User: The target is toxin RelG: MMYTVKYHKNIVKTLKGISKSDQLFILSWINKNLINTKNPRIYGKSLNGEKKGLWRYRVGNYRIVVNIQDKELIILIIDIGHRKDIYR
The starting design is an 83-residue minibinder: HLTEEEKIRKDIKLGEDKIKQYAHSEDYYESNKDFAKFVIENLQEFLRTYKDSKNPKAIAFRKKARKAIKEIAKKYGIEVEEQ

Structure prediction before any mutation:
């Protein structure tokens, strides 16, 4: 079973604030590792606390936070943040 | 330092990656139209930046970009200027 990637409505605004070089790096990683994946949790880490149930990936200096919806086979990209920000 | 060839390849790869991600998006979320506009904007920038390029890869990707712009714009009812 393969997953589809979708973006939360705020992600376009976030991507526009990132350099084209970093956009390429992040989007290439998502294309390689998440689009049509059969295992959305590989390379990911489960989050705790108020973000319990969410997952994150480390992509260079960025963290990608997702909601994995197994029934719908959807990886919903919720947030993309620079690693220097204080997030888990 | 990026050469002109390296810059063209990276710009093409960015456009291709955005087209691929658009193609995998479902229409259910409002963000799909915003993402479609984001992709169209990038492809239009490529067409403008490489308008007169004689590089064979840029020529080929301008054709692909025009086709993708038309298809995406039609699907979401986005108005674009035809060139």
């Amino acid at each position: 079973m393969m997953y589809t990637v979708k973006y939360h409505k705020n992600i376009v605004k976030t991507l526009k604030g990132i350099s084209k070089s970093d956009q390429l790096f992040i989007l290439s990683w998502i294309n390689k590792n998440l689009i049509n994946t059969k295992n959305p949790r590989i390379y990911g880490k489960s989050l705790n606390g108020e973000k319990k149930g969410l997952w994150r990936y480390r992509v260079g200096n960025y963290r990608i936070v997702v909601n994995i919806q197994d029934k719908e086979l959807i990886i919903l990209i919720i947030d993309i943040g620079h690693r220097k920000d204080i997030y888990r | 330092h990026l050469t002109e060839e390296e810059k063209i390849r990276k710009d093409i790869k960015l456009g291709e990656d955005k087209i691929k991600q658009y193609a995998h998006s479902e229409d259910y979320y409002e963000s799909n139209k915003d993402f479609a506009k984001f992709v169209i904007e990038n492809l239009q920038e490529f067409l403008r930046t490489y308008k007169d390029s004689k590089n064979p890869k840029a020529i080929a990707f301008r054709k692909k970009a025009r086709k993708a712009i038309k298809e995406i714009a039609k699907k979401y009812g986005i108005e674009v200027e035809e060139q």

Advisor: All structures and effects of sequence changes discussed here are inferred from computer predictions, not measured.

User: The first trial makes binder replacements L14->I and D34->K. L14 rests against target K20, Q23 and L24, while D34 grazes target V12. How would you characterise the impact on the bound state?

Advisor: The bound state is predicted to be destabilised, so the starting design remains the reference, the best so far. The variant cannot be placed reliably on the target, so contacts offer no explanation, and neither replacement can be blamed alone.

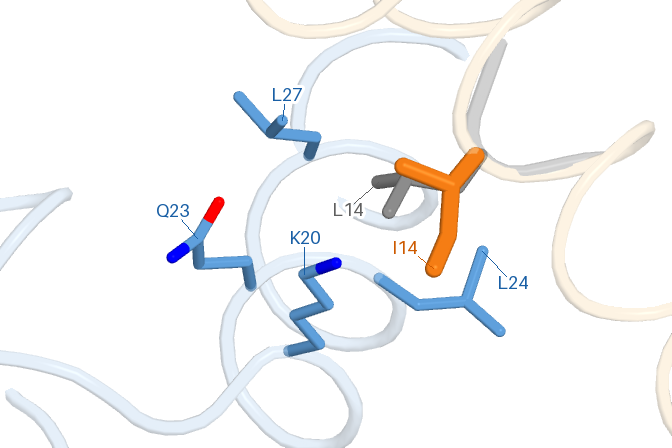
L14->I is shown near target K20, Q23, L24 and L27, with the old side chain gray, the new one orange and target residues blue. Here and below, any dashes link polar atoms that lie close in one sampled model; the description keeps to bonds found in a majority of the models.

User: Binder D17 hydrogen-bonds to target S28 and N31. Does D17->L make it bind better?

Advisor: Yes, predicted binding goes up greatly, and this becomes the reference. L17 lies against target L27, S28 and N31, and binder K20 takes over from Q21 in hydrogen-bonding to N31. Leucine probably covers this partly nonpolar helix surface without the cost of burying a charge.

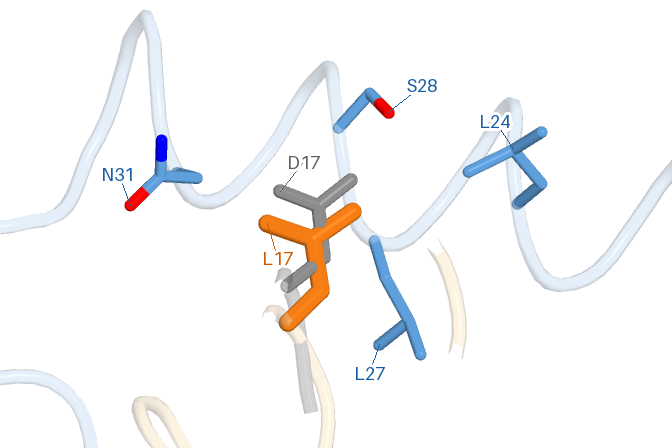
D17->L is shown with target L24, L27, S28 and N31.

User: Binder Y29, in a loop, has no consistent target contact. Is Y29->K expected to enhance or reduce affinity?

Advisor: It is expected to reduce affinity, so the reference stands. Lysine makes no consistent contact either, leaving the loss unexplained.

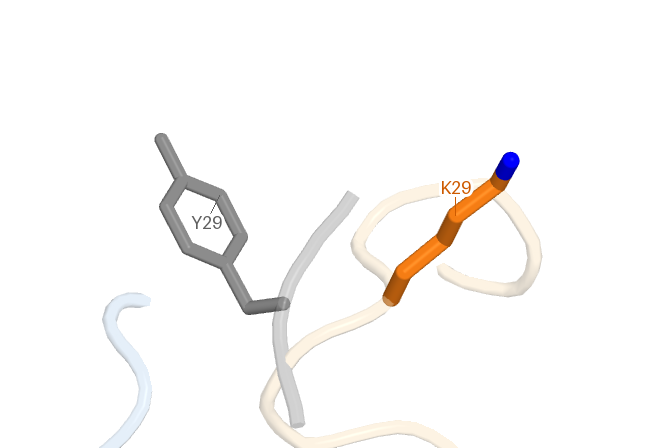
Y29->K is shown with the old binder overlaid on the new pose and no target residue near enough to draw.

User: In the binder's first helix, K13 touches target L24. Binder Q21 hydrogen-bonds to target Y7 and the L27 backbone, and contacts L27 and I35. Summarise the binding consequence of K13->R with Q21->F.

Advisor: Enhanced binding is predicted, and both replacements join the reference. R13 still touches L24, while F21 nestles among target Y7, L27, I30, N31 and I35. Binder K20 and Y28 gain contacts with target I35 and L76 respectively, though binder E41 loses its salt bridge to target K16. The ring plausibly suits this largely hydrophobic patch, but this trial does not separate the two replacements.

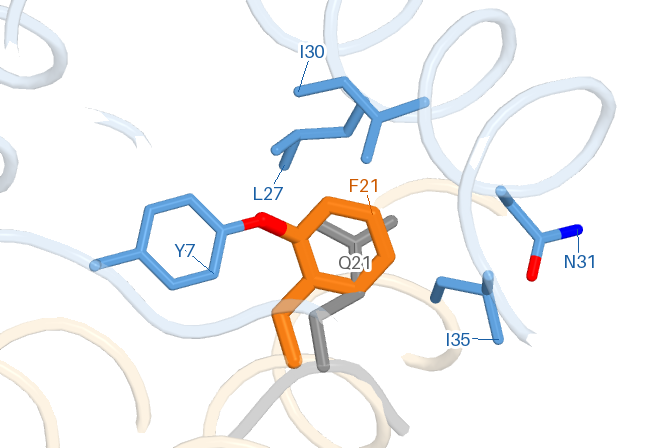
Q21->F is shown with target Y7, L27, I30, N31 and I35.

User: S31, in the binder's second helix, sits against target K9. How does S31->Q affect the bound state?

Advisor: The modelled bound state is essentially unaltered, and the reference keeps serine. Glutamine touches the same lysine, so its extra length apparently adds little.

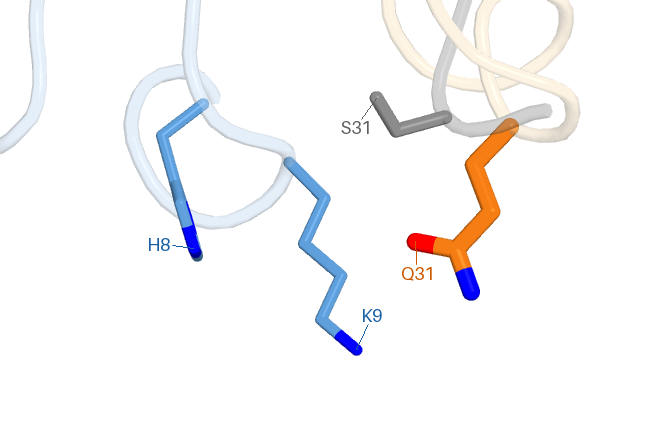
S31->Q is shown beside target H8 and K9.

User: Binder F21 contacts target Y7, L27, I30, N31 and I35. Does F21->R improve binding?

Advisor: No, it is predicted to bind far worse. Arginine keeps Y7, L27 and I35 but loses I30 and N31, and binder K20 leaves I35. A charged group probably suits this patch poorly, and the return of binder E41's salt bridge does not compensate.

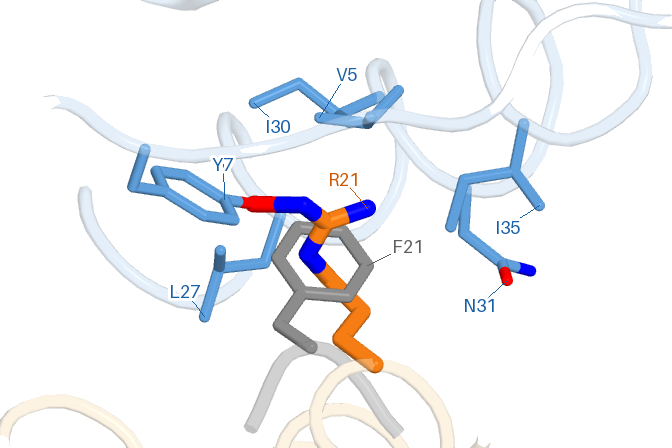
F21->R is shown with target V5, Y7, L27, I30, N31 and I35.

User: The next trial pairs F21->K, at that same patch, with F38->D in the binder's second helix, where F38 covers target V12, L15 and K16. Is the pair expected to be affinity-enhancing or affinity-reducing?

Advisor: It is expected to be strongly reducing. K21 reaches only target Y7 and L15, and D38 only V12. Trading two rings for charges likely strips away hydrophobic contact, though the share due to each is unknown.

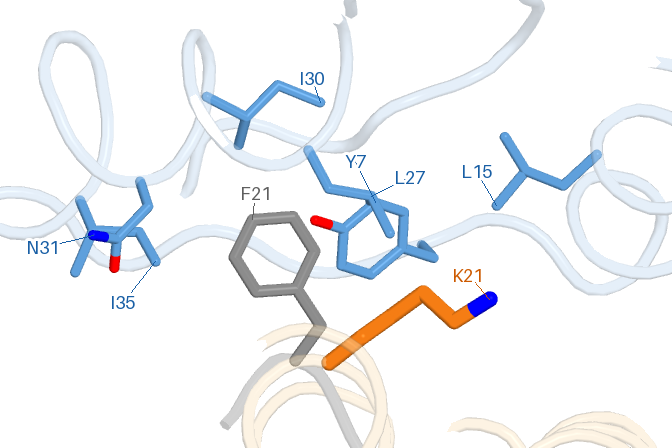
F21->K is shown with target Y7, L15, L27, I30, N31 and I35.

User: Binder R13 leans on target L24, and F21 occupies the patch around target Y7 and I30. Summarise the binding consequence of R13->Y with F21->Y.

Advisor: Greatly reduced binding is predicted. Y13 still touches L24, and Y21 keeps all of phenylalanine's partners while adding hydrogen bonds to the target backbone at L27 and N31. The contacts therefore do not explain the drop. Burying the hydroxyl may be costly, or position 13 may be responsible.

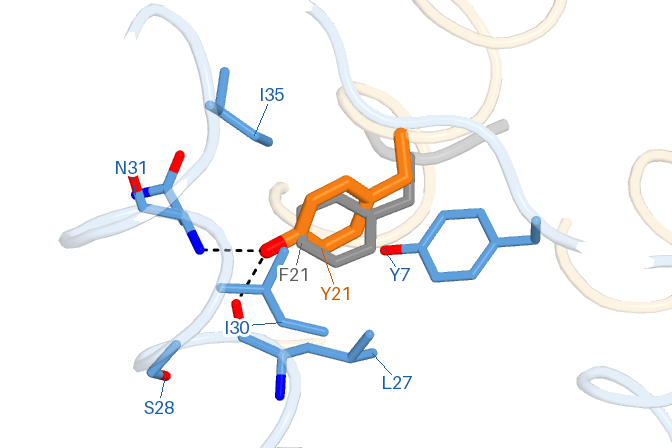
F21->Y is shown with target Y7, L27, S28, I30, N31 and I35.

User: L14, in the binder's first helix, lies against target K20, Q23 and L24. What does L14->F do to the bound state?

Advisor: It is predicted to be severely destabilised. No dependable bound arrangement emerges, so the idea that the ring is too bulky for this spot remains an inference.

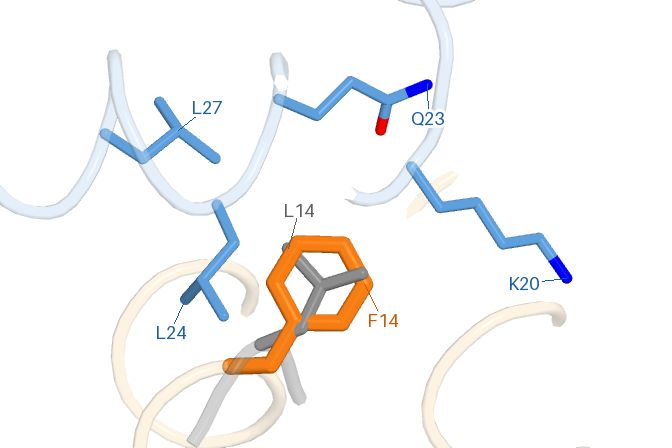
L14->F is shown with target K20, Q23, L24 and L27.

User: With binder R13 on target L24 and F21 in the Y7 patch, does combining R13->L and F21->Q improve binding?

Advisor: No, predicted binding is worse. L13 only brushes L24. Q21 hydrogen-bonds to target Y7 and the L27 backbone but lacks the ring's contacts with I30 and N31. Those bonds may not repay the lost packing, although both replacements could contribute.

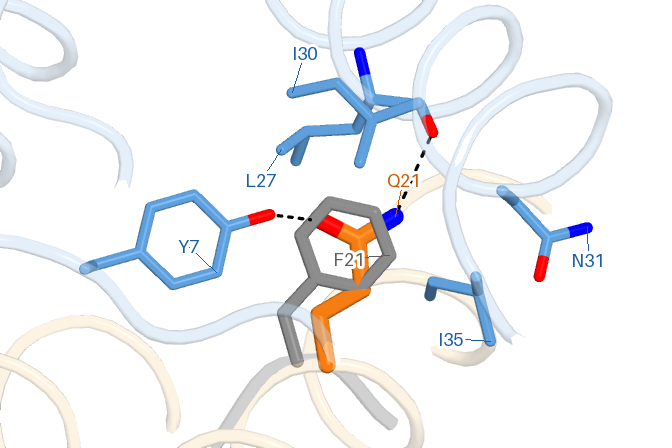
F21->Q is shown with target Y7, L27, I30, N31 and I35.

User: Is L14->M, at the binder leucine touching target K20, Q23 and L24, expected to enhance or reduce affinity?

Advisor: It is expected to reduce it. Methionine keeps those neighbours, but binder F21 shifts from target I30 and N31 toward I11, V12 and L15, and binder K20 loses target I35. Leucine's shape may help seat the whole helix.

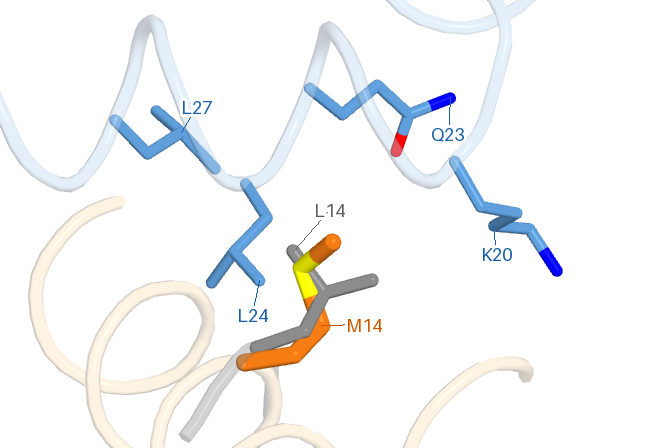
L14->M is shown with target K20, Q23, L24 and L27.

User: Binder L17 covers target L27, S28 and N31, one helical turn from F21 in its patch. Summarise the binding consequence of L17->A with F21->Q.

Advisor: Computed binding is sharply reduced. A17 makes only a backbone hydrogen bond to target N31, while Q21 hydrogen-bonds to Y7 and N31 and packs against Y7 alone. Binder K20 and H24 also lose their hydrogen bonds to target N31 and K6 respectively. Removing both hydrophobic side chains probably leaves target L27 poorly covered.

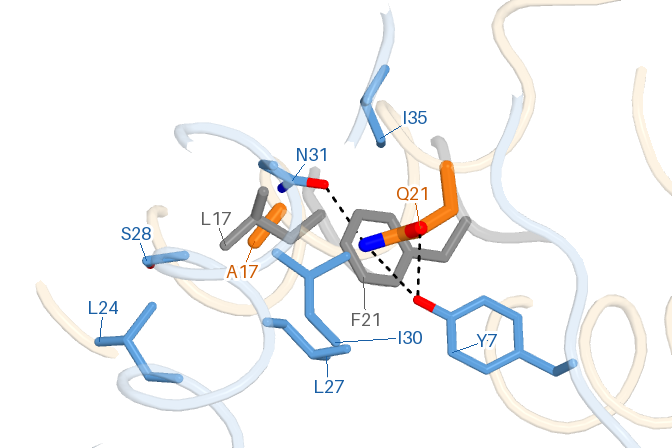
L17->A and F21->Q are shown with target Y7, L24, L27, S28, I30, N31 and I35.

User: Binder F21 spans target Y7, L27, I30, N31 and I35. How would you characterise the impact of F21->V on the bound state?

Advisor: The modelled bound state is greatly destabilised. Valine reaches only Y7 and I35, and the same hydrogen bonds from binder K20 and H24 disappear. Though hydrophobic, it seems too small to fill the site.

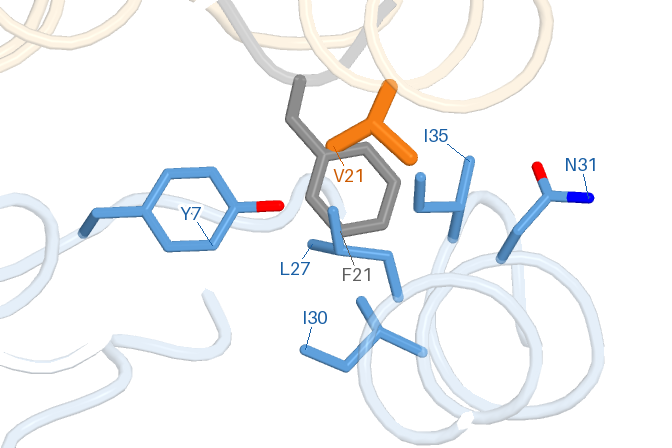
F21->V is shown with target Y7, L27, I30, N31 and I35.

User: F35, in the binder's second helix, touches target V12 and shares target Y7 with F21. Does F21->E with F35->Y make it bind better?

Advisor: No, it is predicted to bind much worse. E21 hydrogen-bonds to Y7 and touches target L27 and I35, while Y35 retains only V12. A carboxylate in nonpolar surroundings is a likely cost, but the effect of F35->Y is not isolated.

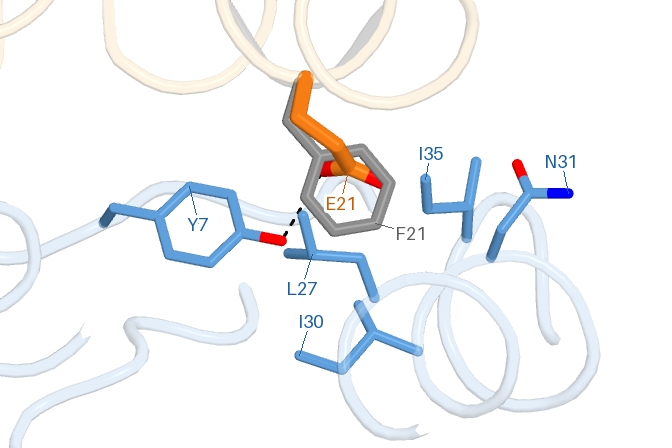
F21->E is shown with target Y7, L27, I30, N31 and I35.

User: Binder L14 meets target K20, Q23 and L24. Is L14->W expected to be affinity-enhancing or affinity-reducing?

Advisor: It is expected to be strongly reducing. The binder's placement is too uncertain to read contacts from, but the result fits the idea that this position has no room for an aromatic ring.

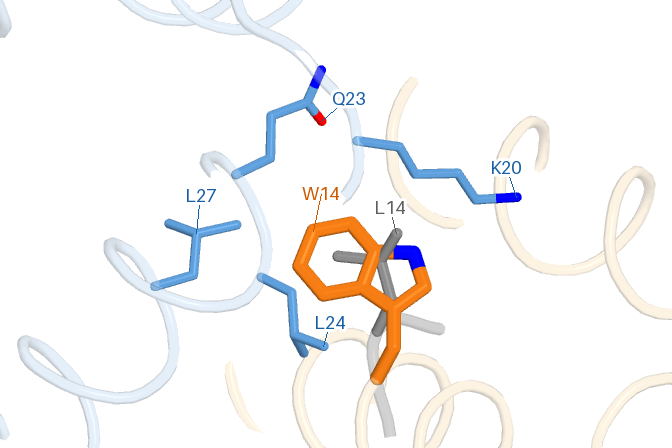
L14->W is shown with target K20, Q23, L24 and L27.

User: E45, in the binder's second helix, forms a salt bridge with target K20. Summarise the binding consequence of E45->Q.

Advisor: Predicted binding is about the same, and the reference keeps glutamate. Q45 has no lasting target contact, suggesting that the bridge contributes little, as is common when water competes for charged groups.

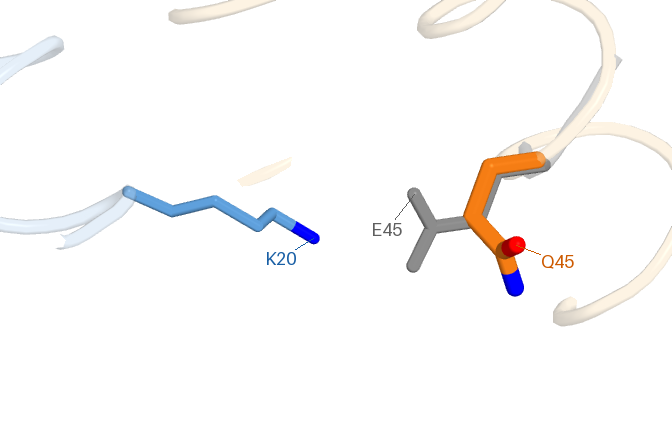
E45->Q is shown beside target K20.

User: How does F21->I, replacing the binder ring that contacts target Y7, L27, I30, N31 and I35, affect the bound state?

Advisor: It is predicted to be destabilised, so the reference is unchanged. Isoleucine keeps Y7, L27 and N31 but misses I30 and I35, and binder K20 and H24 lose their hydrogen bonds. The penalty is milder than with valine, plausibly because isoleucine fills more of the space.

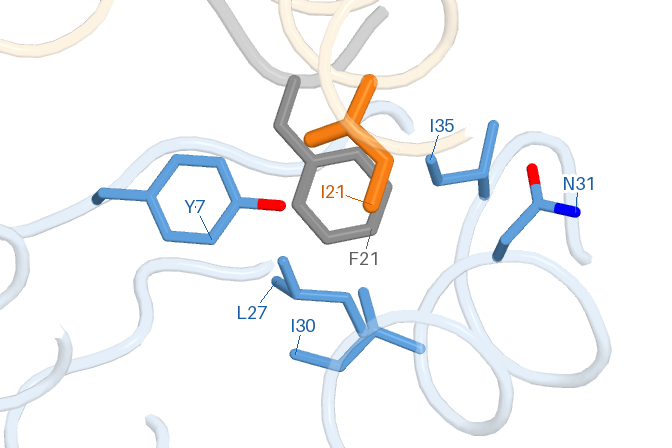
F21->I is shown with target Y7, L27, I30, N31 and I35.

User: Which design is best overall?

Advisor: The reference carrying K13->R, D17->L and Q21->F is predicted to bind far better than the start, with a confidently modelled interface.

Its sequence is: HLTEEEKIRKDIRLGELKIKFYAHSEDYYESNKDFAKFVIENLQEFLRTYKDSKNPKAIAFRKKARKAIKEIAKKYGIEVEEQ

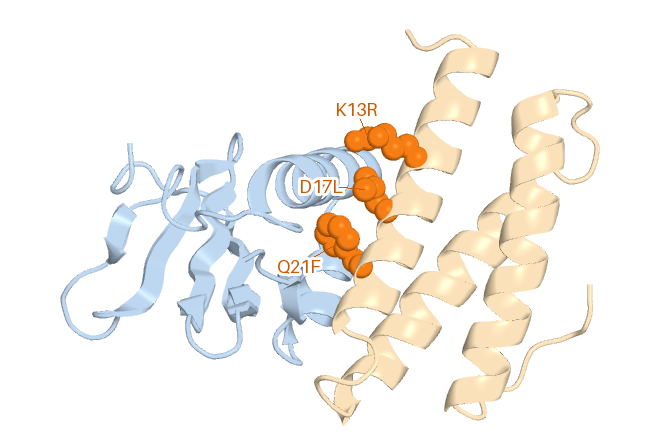
The whole final complex is shown with the target pale blue, the binder pale orange and the side chains from K13->R, D17->L and Q21->F as orange spheres.

User: What does this target want from a binder?

Advisor: The predictions favour a hydrophobic stripe along the binder's first helix, at positions 14, 17 and 21, with a particular shape at each. Position 14 prefers leucine against target K20, Q23 and L24; methionine fares worse and aromatic rings far worse. Position 17 strongly prefers leucine to aspartate over target L27, S28 and N31, despite the hydrogen bonds given up. Position 21 favours phenylalanine, which spans target Y7, L27, I30, N31 and I35. Smaller or charged side chains are best avoided there, while glutamine and tyrosine fall short in combinations that leave their own effects uncertain.

On the second helix, binder F35 and F38 cover target Y7, V12, L15 and K16 and seem worth keeping, though neither is varied alone. Binder Y29 is preferred to lysine, and the contribution of R13 is unresolved. Positions 31 and 45 tolerate glutamine. Overall, the predictions favour well-fitted nonpolar packing over additional hydrogen bonds or salt bridges.